The antibody variable fragment described here covered a lysine-rich surface on the POTRA domain of the cell division protein DivIB from Pediococcus pentosaceus. The site combined a stretch of strand, a helix and the loops on either side of that helix. All structures and outcomes below were predicted by a structural model, and although plausible, none was verified by experiment.

Target sequence: SRVQKFSVSGNKRVSTAKILKNVSIKKNDVILTSIFKEGKFENNLLKKNTDIKDATVSISWSGKVKIKVKEN

Starting antibody, numbered sequentially along each chain: VH: QVQLVQSGAEVKKPGASVKVSCKASGYDLDFLQFNWVRQAPRQGLEWMGMIDLNSGFKRYAQKFKDRVTMTRDTSTSTVYMELSSLRSEDTAVYYCARFPLEYIPDEEDYWGQGTLVTVSS VL: DIVMTQTPLSLSVTPGQPASISCRSSESLLLGNGDYGLYWYLHKPGQPPQLLIYLGSNRASGVPDRFSGSGSGTDFTLKISRVEAEDVGVYYCMQHGTDYGTFGGGTKVEIK

Structure prediction before any mutation:
């Protein structure tokens, strides 16, 4: 199975496109290799976006990626 | 199938404002970025700005930033572009579009049908 | 703002002959994964623009293989190996990375 959908919430001052670029998960990425890297994706996002205080990345076996952020 | 449906043609006088709507339907997107692009008669395509339906994040081309306002209504999956202080050179067809994105690789883009705005005395 | 410069401004092409359109950007369009945020569109009167090439060199769905995109960095080319009557229109390059877009000035292609 592969990544099929993205959901991003909690952002107002950082664009959704910028968050998706910086989390480094793409459509059609292999879920098996991605699902165990949620913490790494969260850290990448925080490192790249100083306006983001907290980030949660959840990847389901159905291929849905949920990204929730809290901005400073 | 995804459709972007825009509001109808408008005729305006110089100095007025116009608000064009763009409604997305036929696809369940948790994320959708709308771009506004216009083409004046015998001119090229010109990017005006974008708005993120989900978050409301927006960015305007420098040329338009003092006259354009983009808003959204998440409950109806609709975005709006309002251009104020209209001049005759603002006569154009205005498009809303969703461009392909690197991190959400989708071989398809989506364009609205276009909205003709005519500015004349 | 990123400036996109297209050449030529117009082309008059005999049917069946090749055509080549150049696009130059003021900044590198390289993305983090090695792709380029460069797109080619064909705009015909009365229709919305039609995507031909995405991310520098990938043909969009339904686009004939006579269209190809190439290039890197700041220099990009759209080639049409054999121009057909339905290829008439104005071609635009566009850059788009995340939340900002810019179109080239356009290249009008006509049949002579």
């Amino acid at each position: 199975s592969r990544v099929q959908k993205f959901s991003v919430s909690g952002n107002k001052r950082v664009s959704t496109a910028k968050i998706l670029k910086n989390v480094s998960i793409k459509k059609n990425d292999v879920i098996l290799t991605s699902i165990f890297k949620e913490g790494k994706f969260e850290n990448n996002l925080l490192k790249k976006n100083t306006d983001i205080k907290d980030a949660t990345v959840s990847i389901s076996w159905s291929g849905k990626v949920k990204i929730k952020v809290k901005e400073n | 199938q995804v459709q972007l449906v825009q509001s109808g043609a408008e005729v305006k006088k110089p100095g007025a404002s116009v608000k064009v709507s763009c409604k997305a339907s036929g696809y369940d997107l948790d994320f959708l970025q709308f771009n506004w692009v216009r083409q004046a008669p015998r001119q090229g395509l010109e990017w005006m700005g974008m708005i993120d339906l989900n978050s409301g994040f927006k960015r305007y081309a420098q040329k338009f930033k003092d006259r354009v306002t983009m808003t959204r209504d998440t409950s109806t999956s609709t975005v709006y572009m309002e251009l104020s202080s209209l001049r005759s050179e603002d006569t154009a067809v205005y498009y809303c579009a969703r461009f392909p994105l690197e991190y959400i690789p989708d071989e398809e883009d989506y364009w609205g049908q276009g909205t003709l705005v005519t500015v004349s005395s | 703002d990123i400036v996109m410069t297209q050449t030529p401004l117009s082309l008059s092409v005999t049917p069946g002959q090749p055509a080549s359109i150049s696009c130059r950007s003021s900044e590198s369009l390289l993305l983090g994964n090695g792709d380029y945020g460069l797109y080619w569109y064909l705009h015909k009167p009365g229709q919305p623009p039609q995507l031909l090439i995405y991310l520098g060199s990938n043909r969009a769905s339904g686009v004939p293989d006579r269209f190809s995109g190439s290039g890197s960095g700041t220099d990009f080319t759209l080639k049409i190996s054999r121009v057909e009557a339905e290829d008439v229109g104005v071609y635009y390059c566009m850059q788009h990375g995340t939340d900002y877009g810019t179109f080239g000035g356009g290249t009008k292609v006509e049949i002579k």

At the outset, heavy-chain D28, D30 and I104 met the target strand at K5, F6 and S7. Heavy-chain F31, D52 and Y103 and light-chain T98 lay along the target helix from T16 to K21. Heavy-chain S55 and F57 and light-chain D99 covered the loop leading into it.

## Design 1: Y103G/G101F

Heavy-chain Y103G with light-chain G101F was predicted to be deleterious. The tyrosine had rested against target A17, L20 and K21, whereas the light-chain glycine had no regular partner. The mutant could not be placed reliably. Loss of the ring from the helix was a likely cost, but the two mutations were not separated.

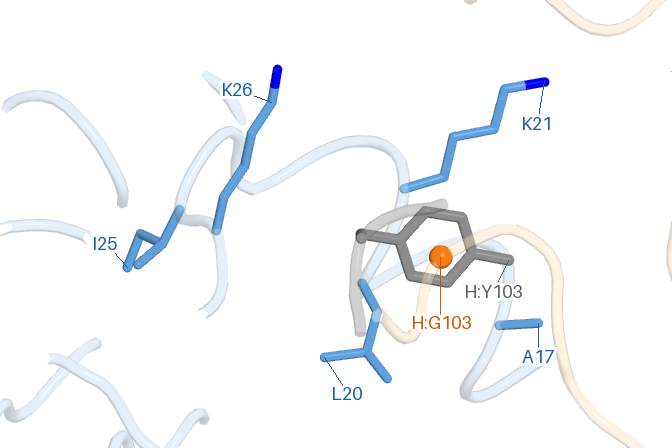
Heavy-chain Y103G near target A17, L20 and K21, with the old side chain gray, the new residue orange and target residues blue. Only one of the repeated predictions is pictured each time, with dashes for its possible hydrogen bonds; the text goes by what most predictions agree on, which may be fewer bonds.

## Design 2: F31S

Computed binding went down with heavy-chain F31S. Phenylalanine had lain against target T16 and L20, and no dependable arrangement emerged with serine. A small polar side chain was probably a poor cover for the hydrophobic leucine.

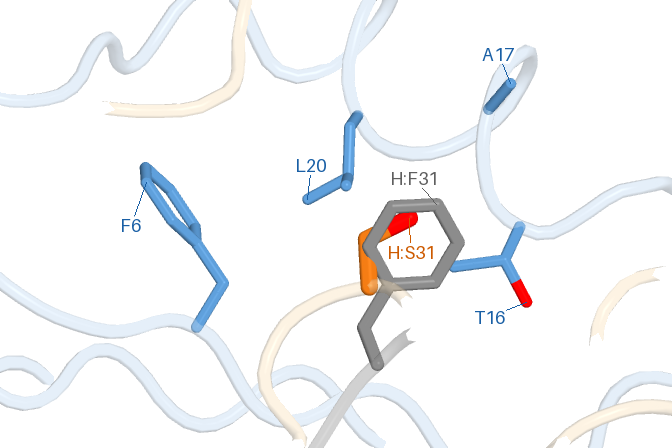
Heavy-chain F31S, overlaid on the parent pose, with target F6, T16, A17 and L20.

## Design 3: D30F/D52T

Heavy-chain D30F/D52T was computed to be strongly unfavorable. D30 had contacted target F6 and S7, while D52 hydrogen-bonded to the backbone and side chain of target T16. The new contacts were uncertain. Removing these carboxylates beside a basic surface may have cost both electrostatic attraction and hydrogen bonding, though neither mutation could be blamed alone.

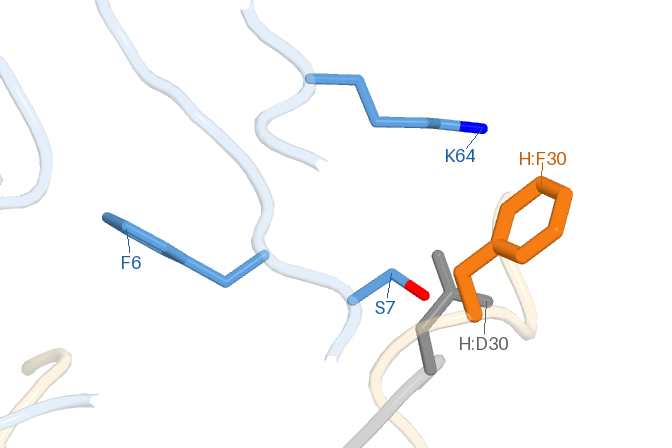
Heavy-chain D30F with target F6, S7 and K64.

## Design 4: F57G

The predicted effect of heavy-chain F57G was negative. The ring had covered target R13, V14 and S15, and the glycine variant had no well-defined binding mode. Without a side chain, this position presumably offered the loop too little surface.

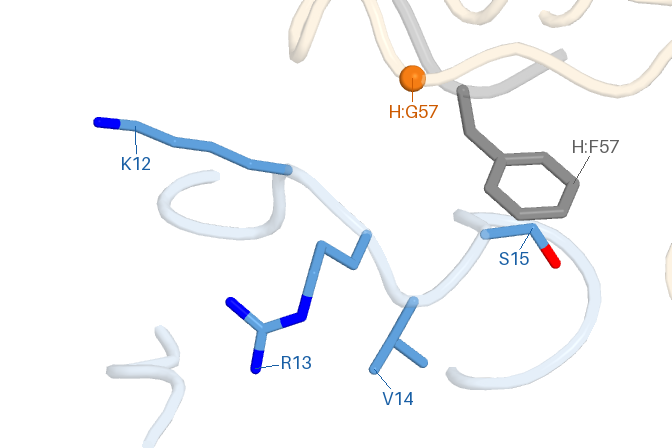
Heavy-chain F57G beside target K12, R13, V14 and S15.

## Design 5: N54R

Heavy-chain N54R was predicted to diminish binding. Asparagine had only grazed target V8, and the arginine's placement was unresolved, so the contacts explained little. Added bulk or positive charge may have been responsible.

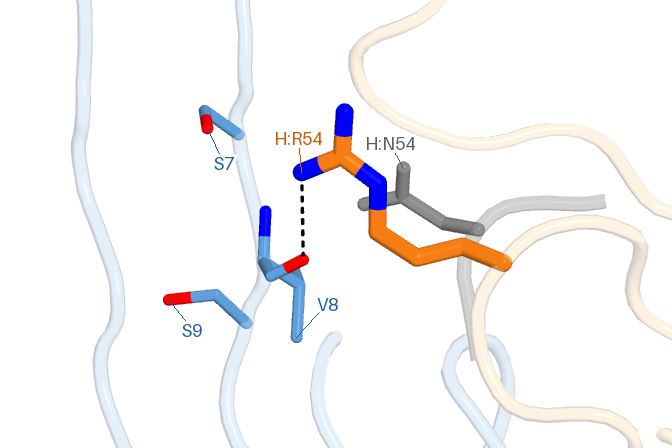
Heavy-chain N54R with target S7, V8 and S9.

## Design 6: Q33W

Heavy-chain Q33W was computed to be unfavorable. Glutamine had made marginal contact with target A17, and the mutant gave no trustworthy complex. Tryptophan may have crowded the helix, although the contacts did not establish this. The starting antibody remained the parent sequence.

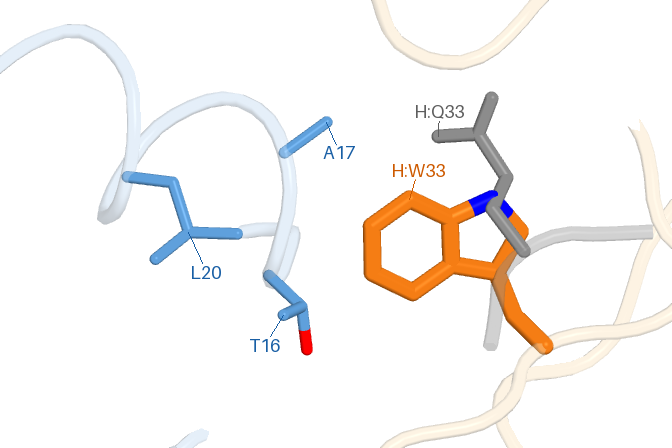
Heavy-chain Q33W near target T16, A17 and L20.

## Design 7: D52E

Heavy-chain D52E was predicted to boost binding greatly, and this design became the parent sequence. Glutamate kept the aspartate's hydrogen bonds to target T16, added bonding to the backbone of A17 and settled against S15 and T16. Heavy-chain S55 lost its contact with target N11.

Backbone NH groups in the first turn of a helix lack partners within the helix, which makes them a natural site for a carboxylate. The extra methylene of glutamate probably let the same charge reach that site more fully.

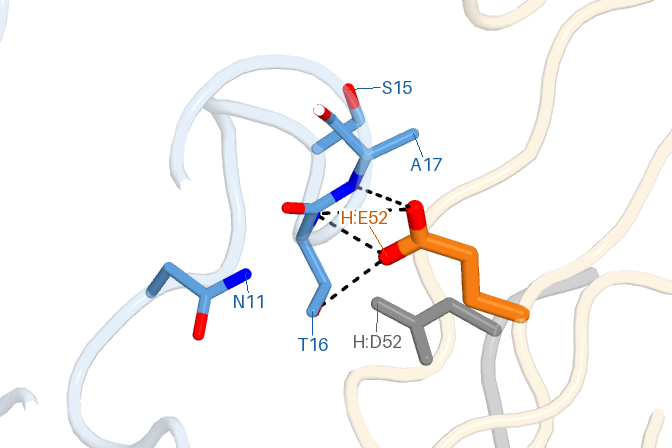
Heavy-chain D52E with target N11, S15, T16 and A17.

## Design 8: E52H/I104F

With heavy-chain E52H/I104F, computed binding went down sharply. E52 had held the start of the target helix, whereas I104 had no persistent contact in this parent sequence. Neither new residue could be located with confidence. Loss of the carboxylate was the likelier cause, but the phenylalanine could have contributed.

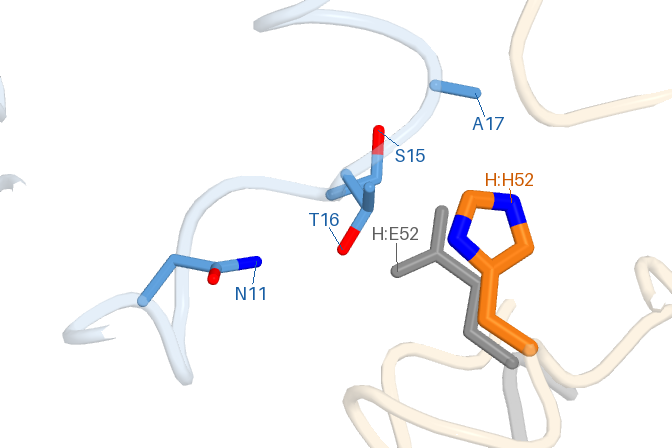
Heavy-chain E52H, overlaid on the parent pose, with target N11, S15, T16 and A17.

## Design 9: E52N

Heavy-chain E52N was predicted to be highly deleterious. It removed the carboxylate that bonded to target T16 and A17 and left the complex poorly defined. Asparagine can accept hydrogen bonds but is shorter and neutral, suggesting that polarity alone was insufficient here.

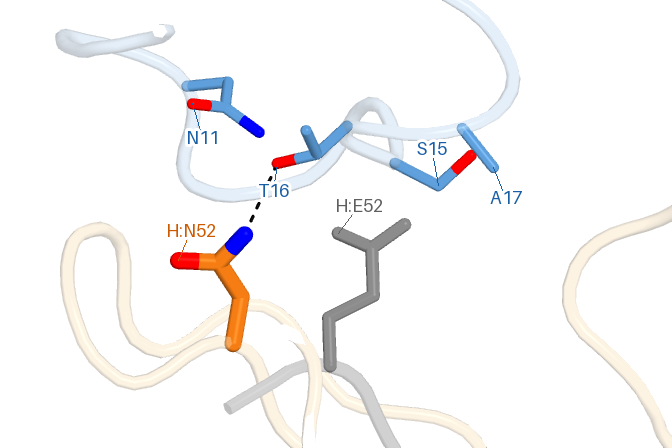
Heavy-chain E52N beside target N11, S15, T16 and A17.

## Design 10: E52D/Y103G

The predicted effect of heavy-chain E52D/Y103G was strongly negative. Aspartate still bonded to target T16 but lost the A17 backbone and the close fit against S15 and T16. Glycine merely brushed target I25 and K26, where tyrosine had covered A17, L20 and K21.

Heavy-chain E102 gained a salt bridge to target K21, but heavy-chain F57 left target V14, and light-chain D99 lost its hydrogen bond to target S15. Reversing the mutation of design 7 probably explained much of the decline, leaving the glycine's share uncertain.

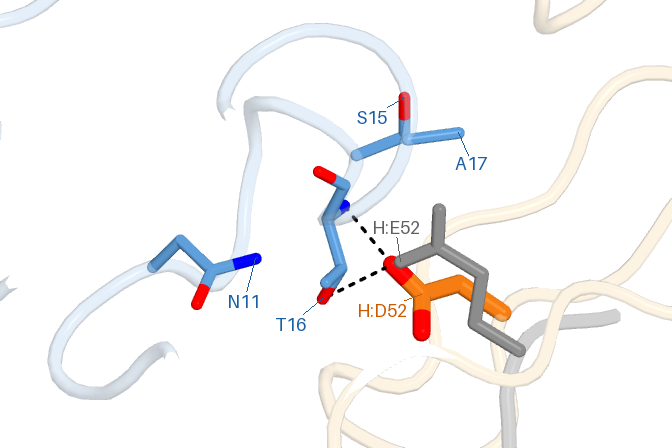
Heavy-chain E52D with target N11, S15, T16 and A17.

## Design 11: F57E

Heavy-chain F57E was computed to be very unfavorable. Phenylalanine had lain across target R13, V14 and S15, and no reliable placement was found for the mutant. Despite the nearby arginine, this position seemed to call for nonpolar contact, perhaps because a carboxylate pressed against the loop would shed water without finding a partner.

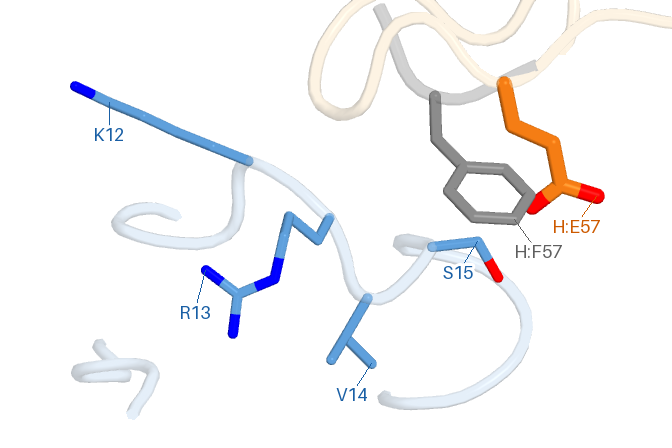
Heavy-chain F57E near target K12, R13, V14 and S15.

## Design 12: F57V

Computed binding went up with heavy-chain F57V, which joined E52 in the parent sequence. Valine retained contact with target R13 and S15 and exchanged V14 for K12. Heavy-chain R59 also gained a hydrogen bond to the backbone of target R13. A compact hydrophobic group may have supplied the packing that glycine and glutamate could not, while letting R59 approach more easily than phenylalanine had.

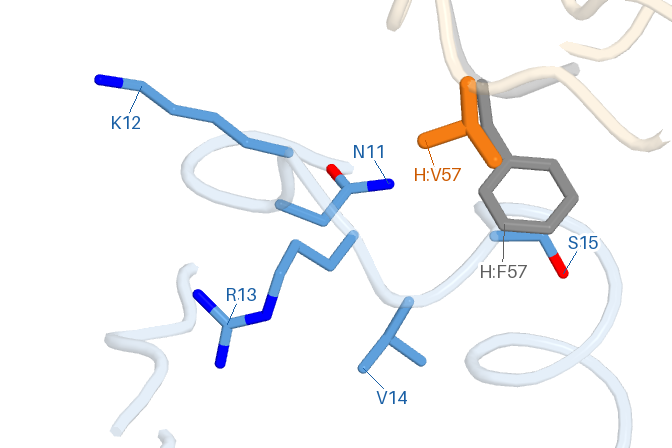
Heavy-chain F57V with the target loop from N11 to S15.

## Design 13: P105E

Heavy-chain P105E was predicted to be neutral and was not carried forward. Proline had leaned on target K27, and glutamate lay against K26 instead. No salt bridge appeared, so the mutation seemed to trade one contact for another of similar value.

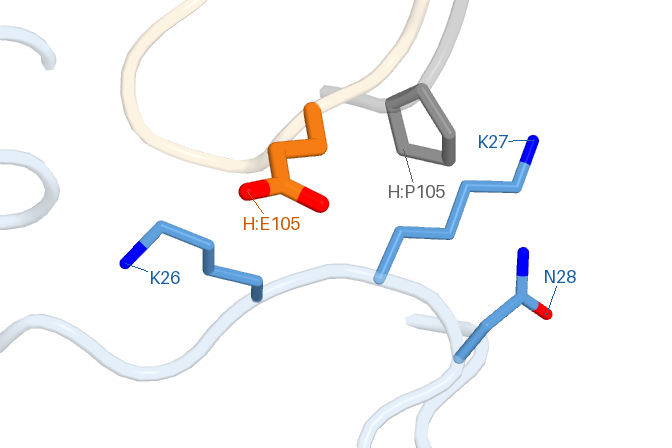
Heavy-chain P105E beside target K26, K27 and N28.

## Design 14: E52A/Y103L

Heavy-chain E52A/Y103L was predicted to diminish binding severely. Alanine could not reproduce the glutamate's hydrogen bonds to target T16 and A17, and leucine replaced the broad ring that had spanned A17, L20 and K21. The resulting geometry was uncertain. The other substitutions of E52 suggested that its loss was costly, so the leucine could not be judged separately.

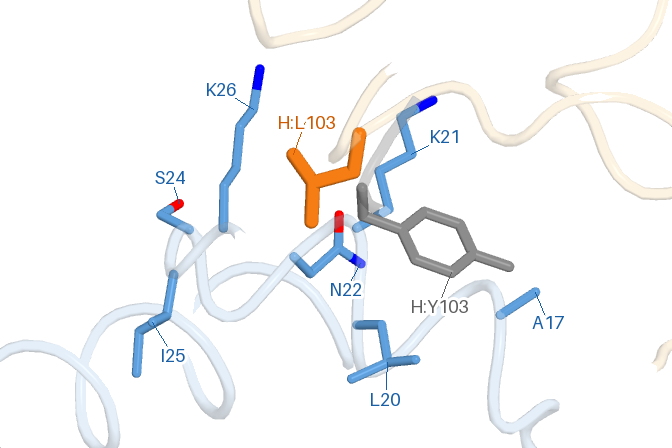
Heavy-chain Y103L, overlaid on the parent pose, with target residues including A17, L20 and K21.

## Design 15: L29H/P105Y

Heavy-chain L29H/P105Y was predicted to be beneficial, and both mutations were kept. Leucine had made no lasting contact, whereas histidine rested on target F6 and hydrogen-bonded to its backbone. Tyrosine lay against target K26 in place of the proline's contact with K27.

Elsewhere, heavy-chain D30 and D106 gained salt bridges to target K64 and K27, respectively, and heavy-chain F31 regained contact with target T16. The pair may have seated both antibody loops better, but neither mutation was tested alone.

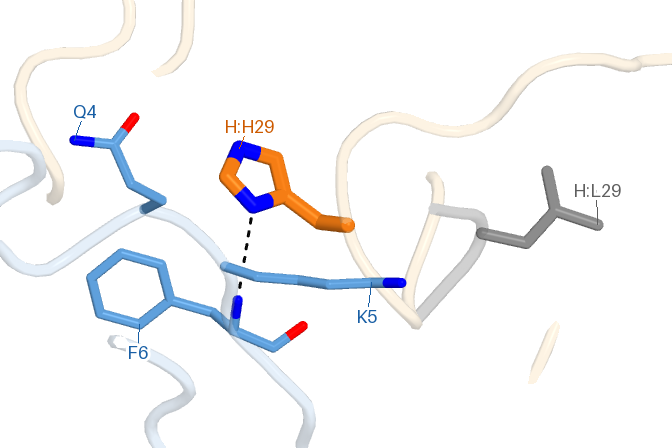
Heavy-chain L29H, with the earlier antibody overlaid on the new pose, beside target Q4, K5 and F6.

## What the target surface favored

Design 15 was the best overall, carrying heavy-chain L29H/D52E/F57V/P105Y. Its interface was modelled with confidence, and its predicted binding was far better than that of the starting antibody.

Final sequence: VH: QVQLVQSGAEVKKPGASVKVSCKASGYDHDFLQFNWVRQAPRQGLEWMGMIELNSGVKRYAQKFKDRVTMTRDTSTSTVYMELSSLRSEDTAVYYCARFPLEYIYDEEDYWGQGTLVTVSS VL: DIVMTQTPLSLSVTPGQPASISCRSSESLLLGNGDYGLYWYLHKPGQPPQLLIYLGSNRASGVPDRFSGSGSGTDFTLKISRVEAEDVGVYYCMQHGTDYGTFGGGTKVEIK

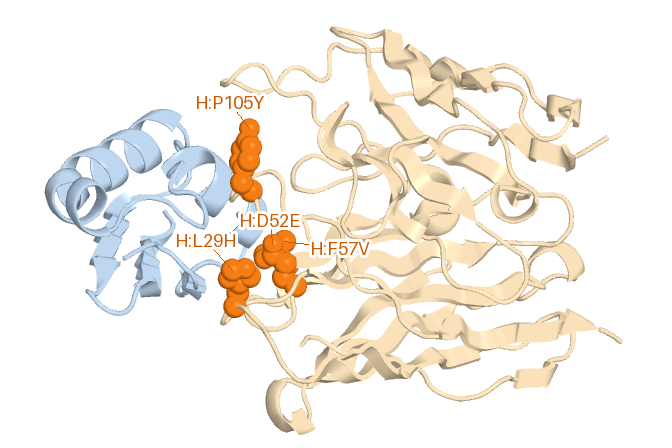
The final complex, with the target pale blue, the antibody pale orange and the side chains that differ from the start as orange spheres.

The predictions most clearly favored glutamate at heavy-chain position 52, with the reach to bond to the backbone of target T16 and A17. At heavy-chain 57 they favored a compact hydrophobic residue, beside an R59 bonded to the target loop. Aromatic rings at heavy-chain 31 and 103 covered the helix around target L20, although only position 31 was isolated in a comparison. Light-chain T98 and D99 completed the cover of the helix and target S15.

On the flanks, the favored design placed heavy-chain H29 and Y105 against target F6 and K26. Heavy-chain D30 paired with target K5 and K64, and heavy-chain D106 with target K27. Backbone hydrogen bonds joined heavy-chain D30 to target F6 and heavy-chain I104 to target K27, while the isoleucine side chain met F6 and L20.

In the heavy chain, the predictions argued against shortening or neutralizing E52, against glycine or glutamate at 57, and against serine at 31, tryptophan at 33 or arginine at 54. Even on this basic surface, they favored negative charge where it met a well-placed partner, and mere proximity to a lysine or arginine was not enough.